# Substitutions in a nanobody against a bacterial DUF2087 domain-containing protein

Target, the DUF2087 domain-containing protein: MSKINVDEFEKRLEALCLKKGGRGLPRKRQDQHILFKSIALILEPHRDYSESELNEVLKQWLAKIGQKIEIDHVTLRRHLVDEGYISRDRAGMLYKVNDAKMADLFEPETNAINPAKVIEKALKRKEQKKRQYLNRTKRN

Starting nanobody, numbered sequentially: QVQLQESGGGLVQAGGSLRLSCAASGNDILFYPMGWYRQAPGKEREFVAGIFFSSTKYADSVKGRFTISRDNAKNTVYLQMNSLKPEDTAVYYCAATLGRSPLYYWGQGTQVTVSS

Folding the sequences together gives this model.
């Protein structure tokens, strides 16, 4: 399977984050990787994060991007470690992003994506289409 | 596109204080690593302070004297500069990085001059 490109990433991220789904992570593995990549995109490369620093990032991702994803930040962090998007040192004290994992699955151009802006733009488009539809029905 | 505008620079005597502001527009700065850099005449631009969420970093030369902070509601980053020294004289630039891109977005800079 080819690497995920920008258009595919943005389209799937919009669908996953704007549509109410079931509990927890999506069932499809590719969709899970879309969400994990969107978290990794907001972490600084080569930076060590304490657990509390990383938890703050995850809580904000859930509040601003993954609002419709019913998962707590501790469970989300565990998935990110298990799936290789972040690594934890032997003592479990420090975390860092794993750049090699993302390079295996995603085209390099996806690294320039701002996930929060993708969601913001998608919400604006959805609202504009709703207004255009209501205006057309009103005239008829 | 993030657009950055610094303010708060000026002339101050050694030992004094200034507070720089960096107002951002275009994008929410919550998810962007933000920082302050400075450039003295004839020198290369150097890192001063950085902030990402609650995590902060400082150059050794300013540690204990400067404090970086952010107000997400105002989409603004601050640099509180205390115990200023003549060697702090420089143009101060606000900077943001975009995700994992190596590109920096820069403001126009604000002059800080510390007289002895």
């Amino acid at each position: 399977m080819s690497k995920i490109n920008v258009d595919e990433f943005e389209k799937r991220l919009e669908a996953l984050c704007l549509k109410k789904g079931g509990r927890g992570l999506p069932r499809k593995r590719q969709d899970q990787h879309i969400l994990f990549k969107s978290i990794a995109l907001i972490l600084e490369p080569h930076r060590d994060y304490s657990e509390s620093e990383l938890n703050e990032v995850l809580k904000q991702w859930l509040a601003k991007i993954g609002q419709k994803i019913e998962i707590d930040h501790v469970t989300l962090r565990r998935h990110l470690v298990d799936e290789g998007y972040i690594s934890r040192d032997r003592a479990g004290m420090l975390y860092k992003v794993n750049d090699a994992k993302m390079a295996d699955l995603f085209e390099p151009e996806t690294n320039a994506i701002n996930p929060a802006k993708v969601i913001e733009k998608a919400l604006k488009r959805k609202e504009q289409k709703k207004r255009q539809y209501l205006n057309r029905t009103k005239r008829n | 596109q993030v657009q950055l505008q610094e303010s708060g620079g000026g002339l101050v005597q050694a030992g004094g204080s200034l507070r720089l502001s960096c107002a951002a527009s275009g994008n929410d700065i919550l998810f962007y690593p933000m920082g302050w850099y400075r450039q003295a005449p004839g020198k290369e631009r150097e890192f001063v302070a950085g902030i990402f969420f609650s995590s902060t970093k400082y150059a050794d030369s300013v540690k204990g004297r400067f404090t970086i902070s952010r107000d997400n509601a105002k989409n603004t980053v601050y640099l509180q500069m205390n115990s200023l020294k003549p060697e702090d004289t420089a143009v101060y630039y606000c900077a943001a990085t975009l995700g994992r891109s190596p590109l920096y977005y820069w403001g126009q800079g604000t002059q800080v001059t510390v007289s002895s």

All structures and binding effects described here are computed, not measured.

## L30F

Binder L30, in CDR1, lies against target Q60 and K64. With phenylalanine here, the variant underperforms in silico. It has no reliable predicted pose, so the cause is unclear, and the starting design remains the parent sequence.

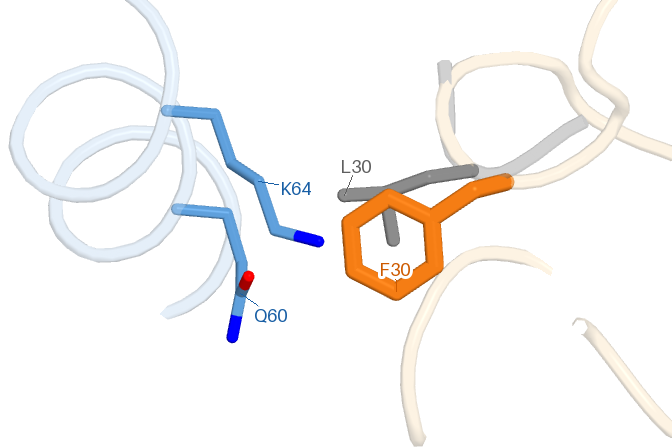
L30F, with the old side chain in gray, the new one in orange, and target Q60 and K64 in blue. Each close-up shows one of several predicted models, with close polar atoms joined by dashes; a bond that most other predictions lack is treated as absent in the text.

## F53L/R100M

Binder F53, in CDR2, covers target E56, V57 and Q60, while R100, in CDR3, touches target L41 and P45 and forms a salt bridge with target D99. The double substitution ranks worse and is dropped. No dependable complex emerges, and neither change can be blamed individually.

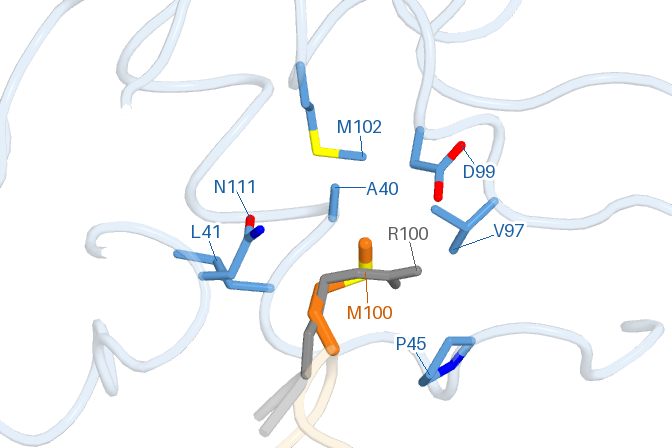
R100M near target L41, P45 and D99.

## F53L/T56W

This variant alters F53, on the target's E56–Q60 helical surface, and binder T56, which only grazes target R47. It is computed to be unfavorable and is not kept. Its placement is too uncertain to suggest why.

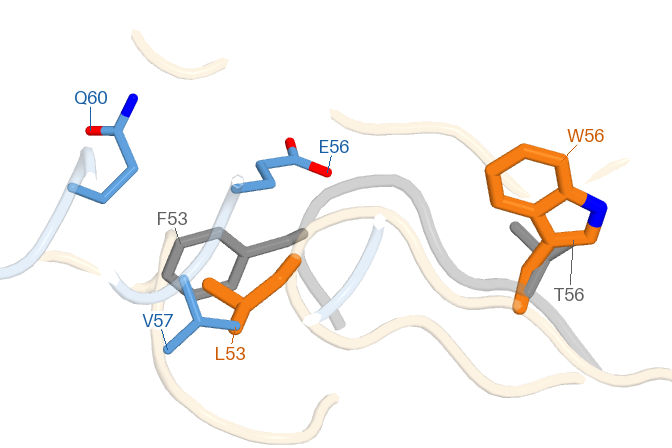
F53L/T56W overlaid on the parent pose, with target E56, V57 and Q60.

## P33T

In CDR1, P33 rests against target E44. Threonine is predicted to strengthen binding greatly and enters the parent sequence. T33 hydrogen-bonds to E44, probably supplying a donor for the carboxylate that proline lacks.

Elsewhere, the backbone of binder G26 gains a hydrogen bond to target K117. Binder R100 forms a backbone-to-backbone hydrogen bond with target L41, although it leaves P45 and approaches the target's like-charged K37.

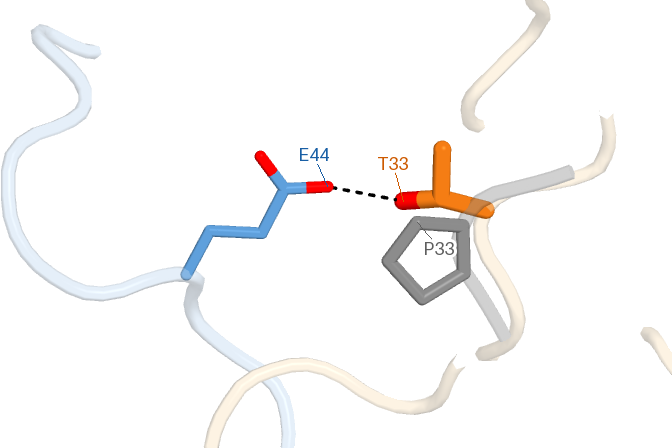
P33T beside target E44.

## F53W/P102I

Binder F53 contacts target E56, V57 and Q60, and P102, in CDR3, contacts target A112. The variant ranks far worse and is discarded. No trustworthy pose results. Tryptophan may be too bulky, or the loop may need proline's rigidity, but the effects are not separated.

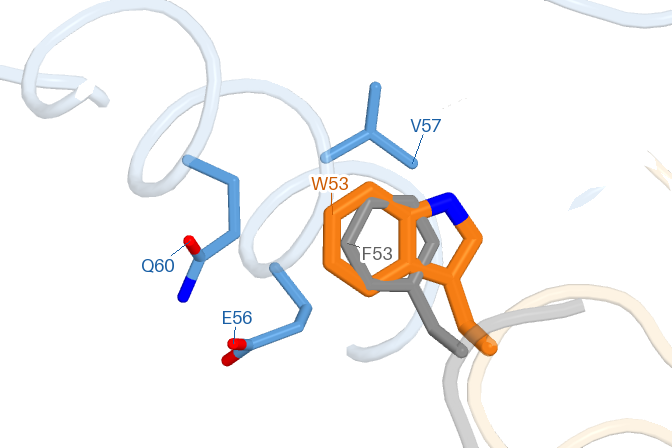
F53W with target E56, V57 and Q60.

## F53L

Here the only residue replaced is F53, which lies across target E56, V57 and Q60. The variant outperforms the parent sequence in silico and is carried forward. Leucine touches the same residues, and the backbone of binder S54 regains a hydrogen bond to target E56, while binder F31 loses contact with target W61. A smaller nonpolar side chain may let CDR2 settle more easily against the helix, at least with T33 present.

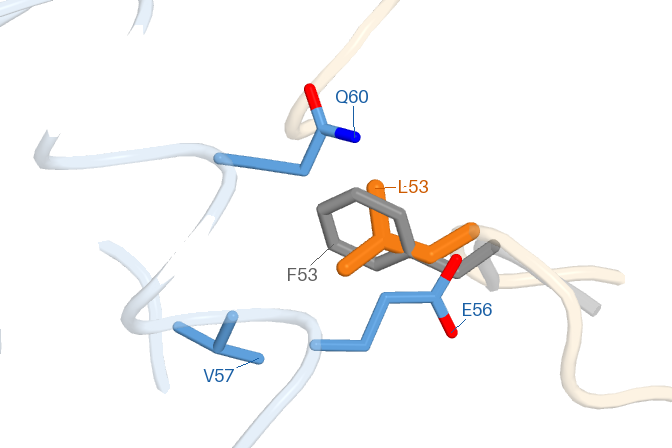
F53L with target E56, V57 and Q60.

## S101N

S101, in CDR3, makes only marginal contact with target N111 and A112. Asparagine leaves the ranking essentially unchanged, so serine stays. The new side chain leans on A112 without evident benefit.

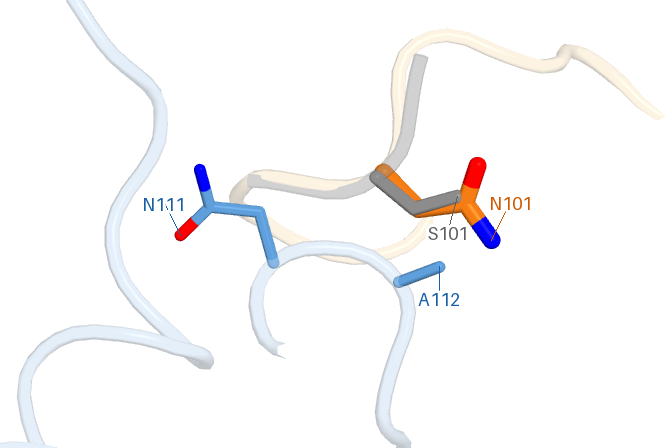
S101N near target N111 and A112.

## F31L/F52Q

F31, in CDR1, sits among target I42, Q60, K64 and A116, and F52, in CDR2, meets target I42, Y49 and V57. Replacing both is predicted to weaken binding, and both phenylalanines are retained.

L31 keeps only the I42 contact, while Q52 hydrogen-bonds to target R47, Y49 and the I42 backbone. Other contacts form nearby, but binder G26 loses its bond to target K117. The new polar bonds apparently do not repay the lost aromatic packing, though neither substitution is isolated.

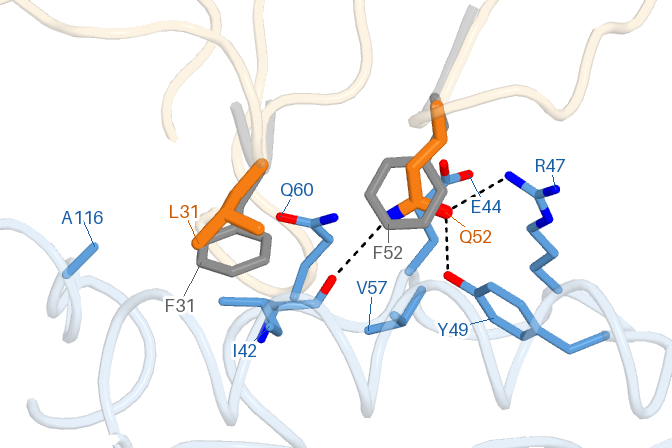
F31L/F52Q among target I42, R47, Y49, V57, Q60 and A116.

## L98Y

Binder L98, in CDR3, touches target N114. Tyrosine is computed to be about neutral and is not adopted. Its ring also reaches target I42 and P115, but binder S55 loses a hydrogen bond to target R47 and binder R100 leaves target A40. These gains and losses may cancel.

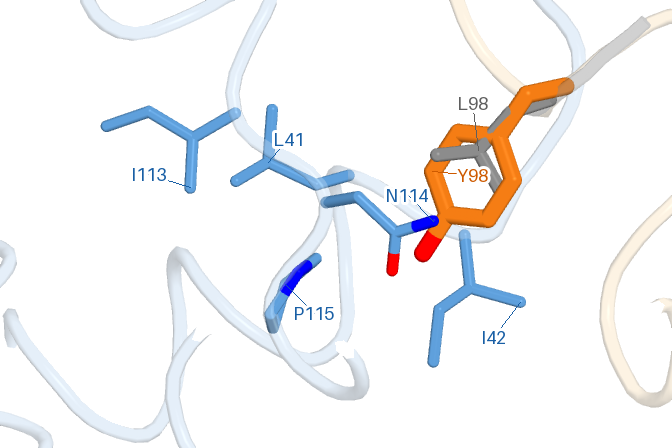
L98Y with target I42, N114 and P115.

## L30Y

In the current parent sequence, L30 contacts target K64. The tyrosine variant ranks worse and is set aside. Y30 lies against target Q60 and K64 and hydrogen-bonds to Q60, so the contacts do not explain the result.

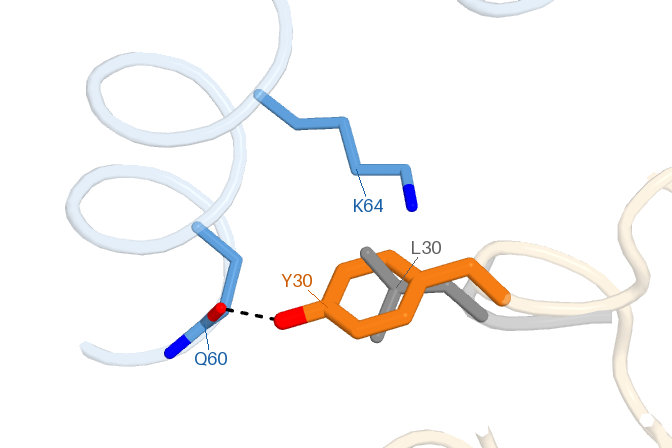
L30Y beside target Q60 and K64.

## R100Q

Binder R100 touches target A40, L41 and M102, bonds to the L41 backbone, and pairs with target D99, while sitting near the target's positive K37. Glutamine is computed to be favorable and joins the parent sequence.

Q100 preserves the backbone bond, contacts target L41, P45 and N111, and adds a hydrogen bond to the target's L43 backbone. A neutral amide probably relieves repulsion from K37 while suiting the exposed main chain. This appears to outweigh losing the salt bridge and the bond from binder S55 to target R47.

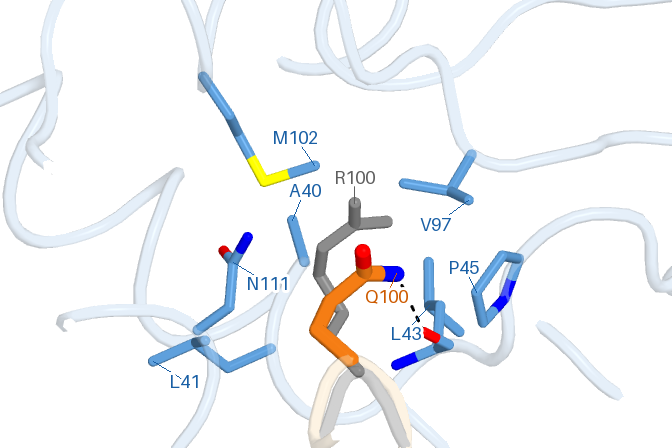
R100Q among target L41, L43, P45 and N111.

## F31V

The ring of binder F31 spans target I42, Q60, K64 and A116. Valine underperforms by a wide margin in silico and is rejected. The variant cannot be placed reliably, plausibly because so short a side chain fails to fill the space between these helices.

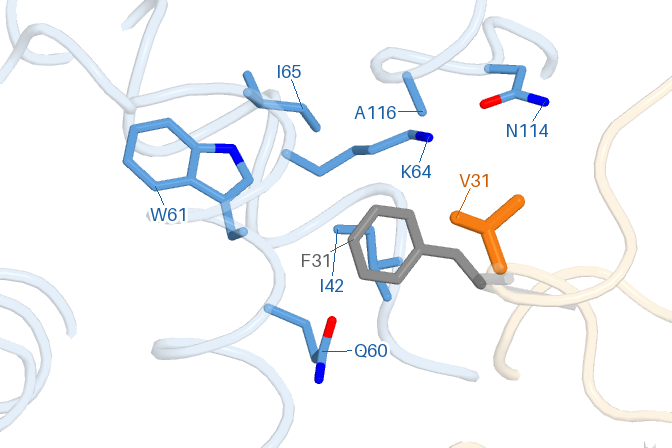
F31V overlaid on the parent pose, with target I42, Q60, K64 and A116.

## N27M/S101D

N27, in CDR1, lies against and hydrogen-bonds to target K117, and binder S101 now shares a backbone hydrogen bond with target N111. Together the substitutions rank worse, and neither is kept. D101 preserves the backbone bond and touches target A112, but M27 makes no consistent contact, and binder S55 loses its packing against target E53. Losing the K117 bond is a plausible cause, although the added charge may also matter.

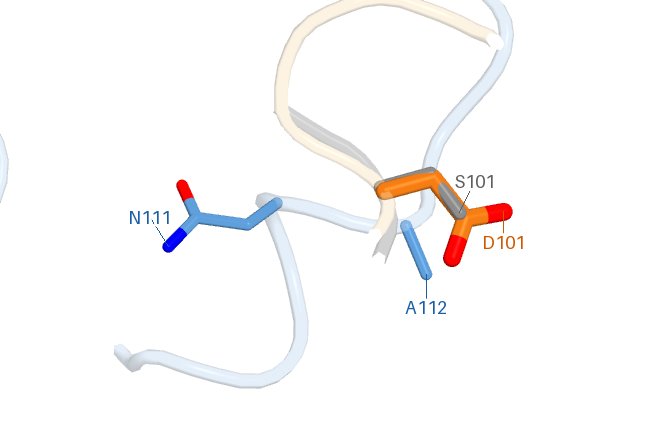
S101D near target N111 and A112.

## L30F with T33, L53 and Q100 present

Binder L30, touching target K64, again becomes phenylalanine. On this parent sequence the ranking is about level, and leucine remains. F30 reaches target Q60 as well as K64, which alone seems to add little.

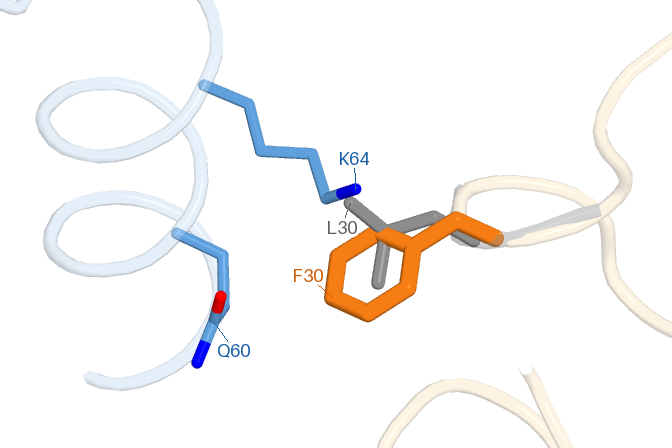
L30F with target Q60 and K64.

## T33P/Q100R

This variant restores two starting residues, replacing T33, which bonds to target E44, and Q100, which bonds to the target backbone at L41 and L43. It is predicted to weaken binding sharply and is discarded. The pose becomes uncertain, consistent with the earlier separate gains from T33 and Q100.

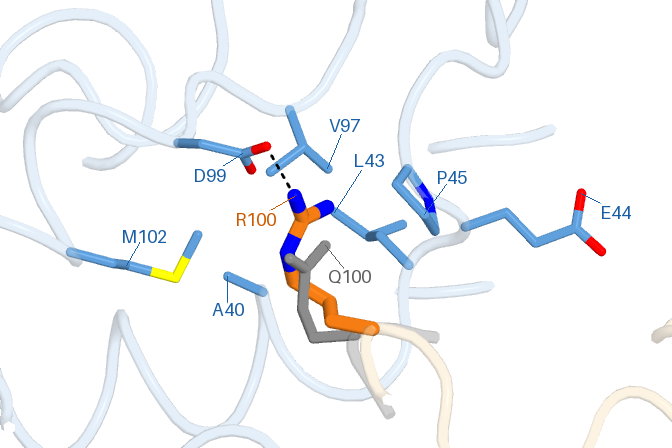
Q100R near target L43, P45 and D99.

## L30F/T97H

Binder L30 contacts target K64, while T97, in CDR3, scarcely reaches target E44. The variant ranks better and becomes the parent sequence. F30 covers target Q60 and K64, H97 hydrogen-bonds to E44, and binder P102 regains contact with target A112. Because L30F alone is neutral on the same background, the gain likely comes from the longer histidine reaching E44, either independently or together with F30.

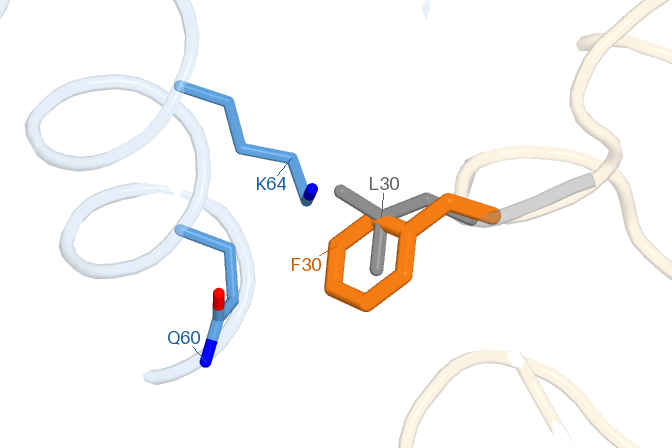
L30F against target Q60 and K64.

## Y32F

Y32, in CDR1, now only brushes target N114. Removing its hydroxyl makes no appreciable difference in silico, and tyrosine stays. F32 is equally peripheral, suggesting that the hydroxyl contributes little.

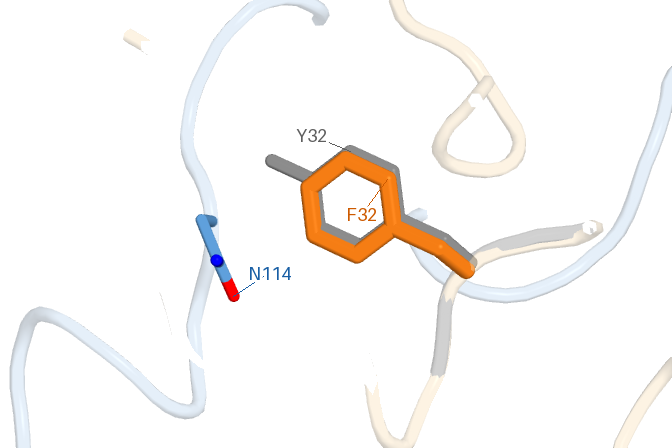
Y32F near target N114.

## L98S

Binder L98 rests on target N114. Serine is computed to be strongly unfavorable and is not carried forward. S98 hardly reaches N114. Although binder Q100 gains a bond to the target's A40 backbone, binder N27 loses its bond to target K117, and F52 separates from target R47 and Y49. Since tyrosine is tolerated here, bulk at position 98 may help seat the other loops.

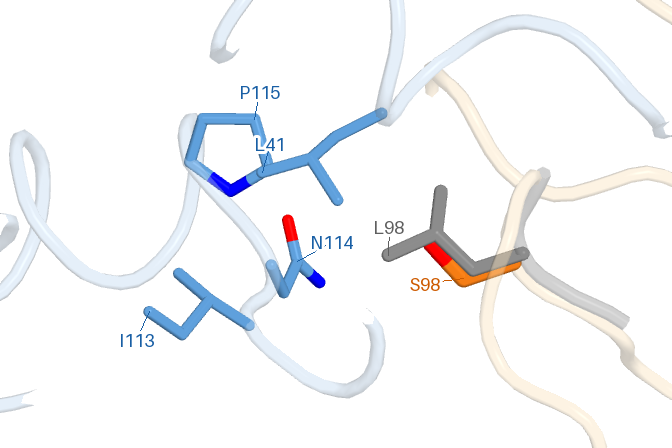
L98S with target L41, I113, N114 and P115.

## The accumulated substitutions: L30F/P33T/F53L/T97H/R100Q

The best design overall carries these five substitutions, ranks far better than the starting nanobody, and has a confidently predicted interface.

Its sequence: QVQLQESGGGLVQAGGSLRLSCAASGNDIFFYTMGWYRQAPGKEREFVAGIFLSSTKYADSVKGRFTISRDNAKNTVYLQMNSLKPEDTAVYYCAAHLGQSPLYYWGQGTQVTVSS

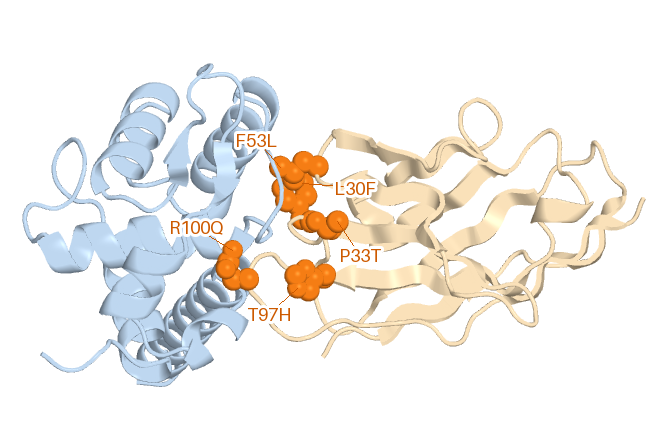
The whole complex, with the target in pale blue, the binder in pale orange and the substituted side chains as orange spheres.

The predictions favor a nonpolar core bordered by hydrogen bonds. Binder F31 and F52 provide aromatic packing around target I42, leucine at 53 suits the target's E56–Q60 surface, and a large side chain at 98 covers target N114. Around them, the favored residues are hydrogen-bond donors at 33 and 97 for target E44, and a neutral amide at 100 for the target backbone near L41 and L43. Binder N27, S54 and S55 add bonds to target K117, E56 and E53, respectively.

The predictions disfavor proline at binder position 33, small side chains at 31 or 98, tyrosine at 30, and arginine at 100 near target K37. Extra contact alone, as with Y98 or N101, brings no computed gain.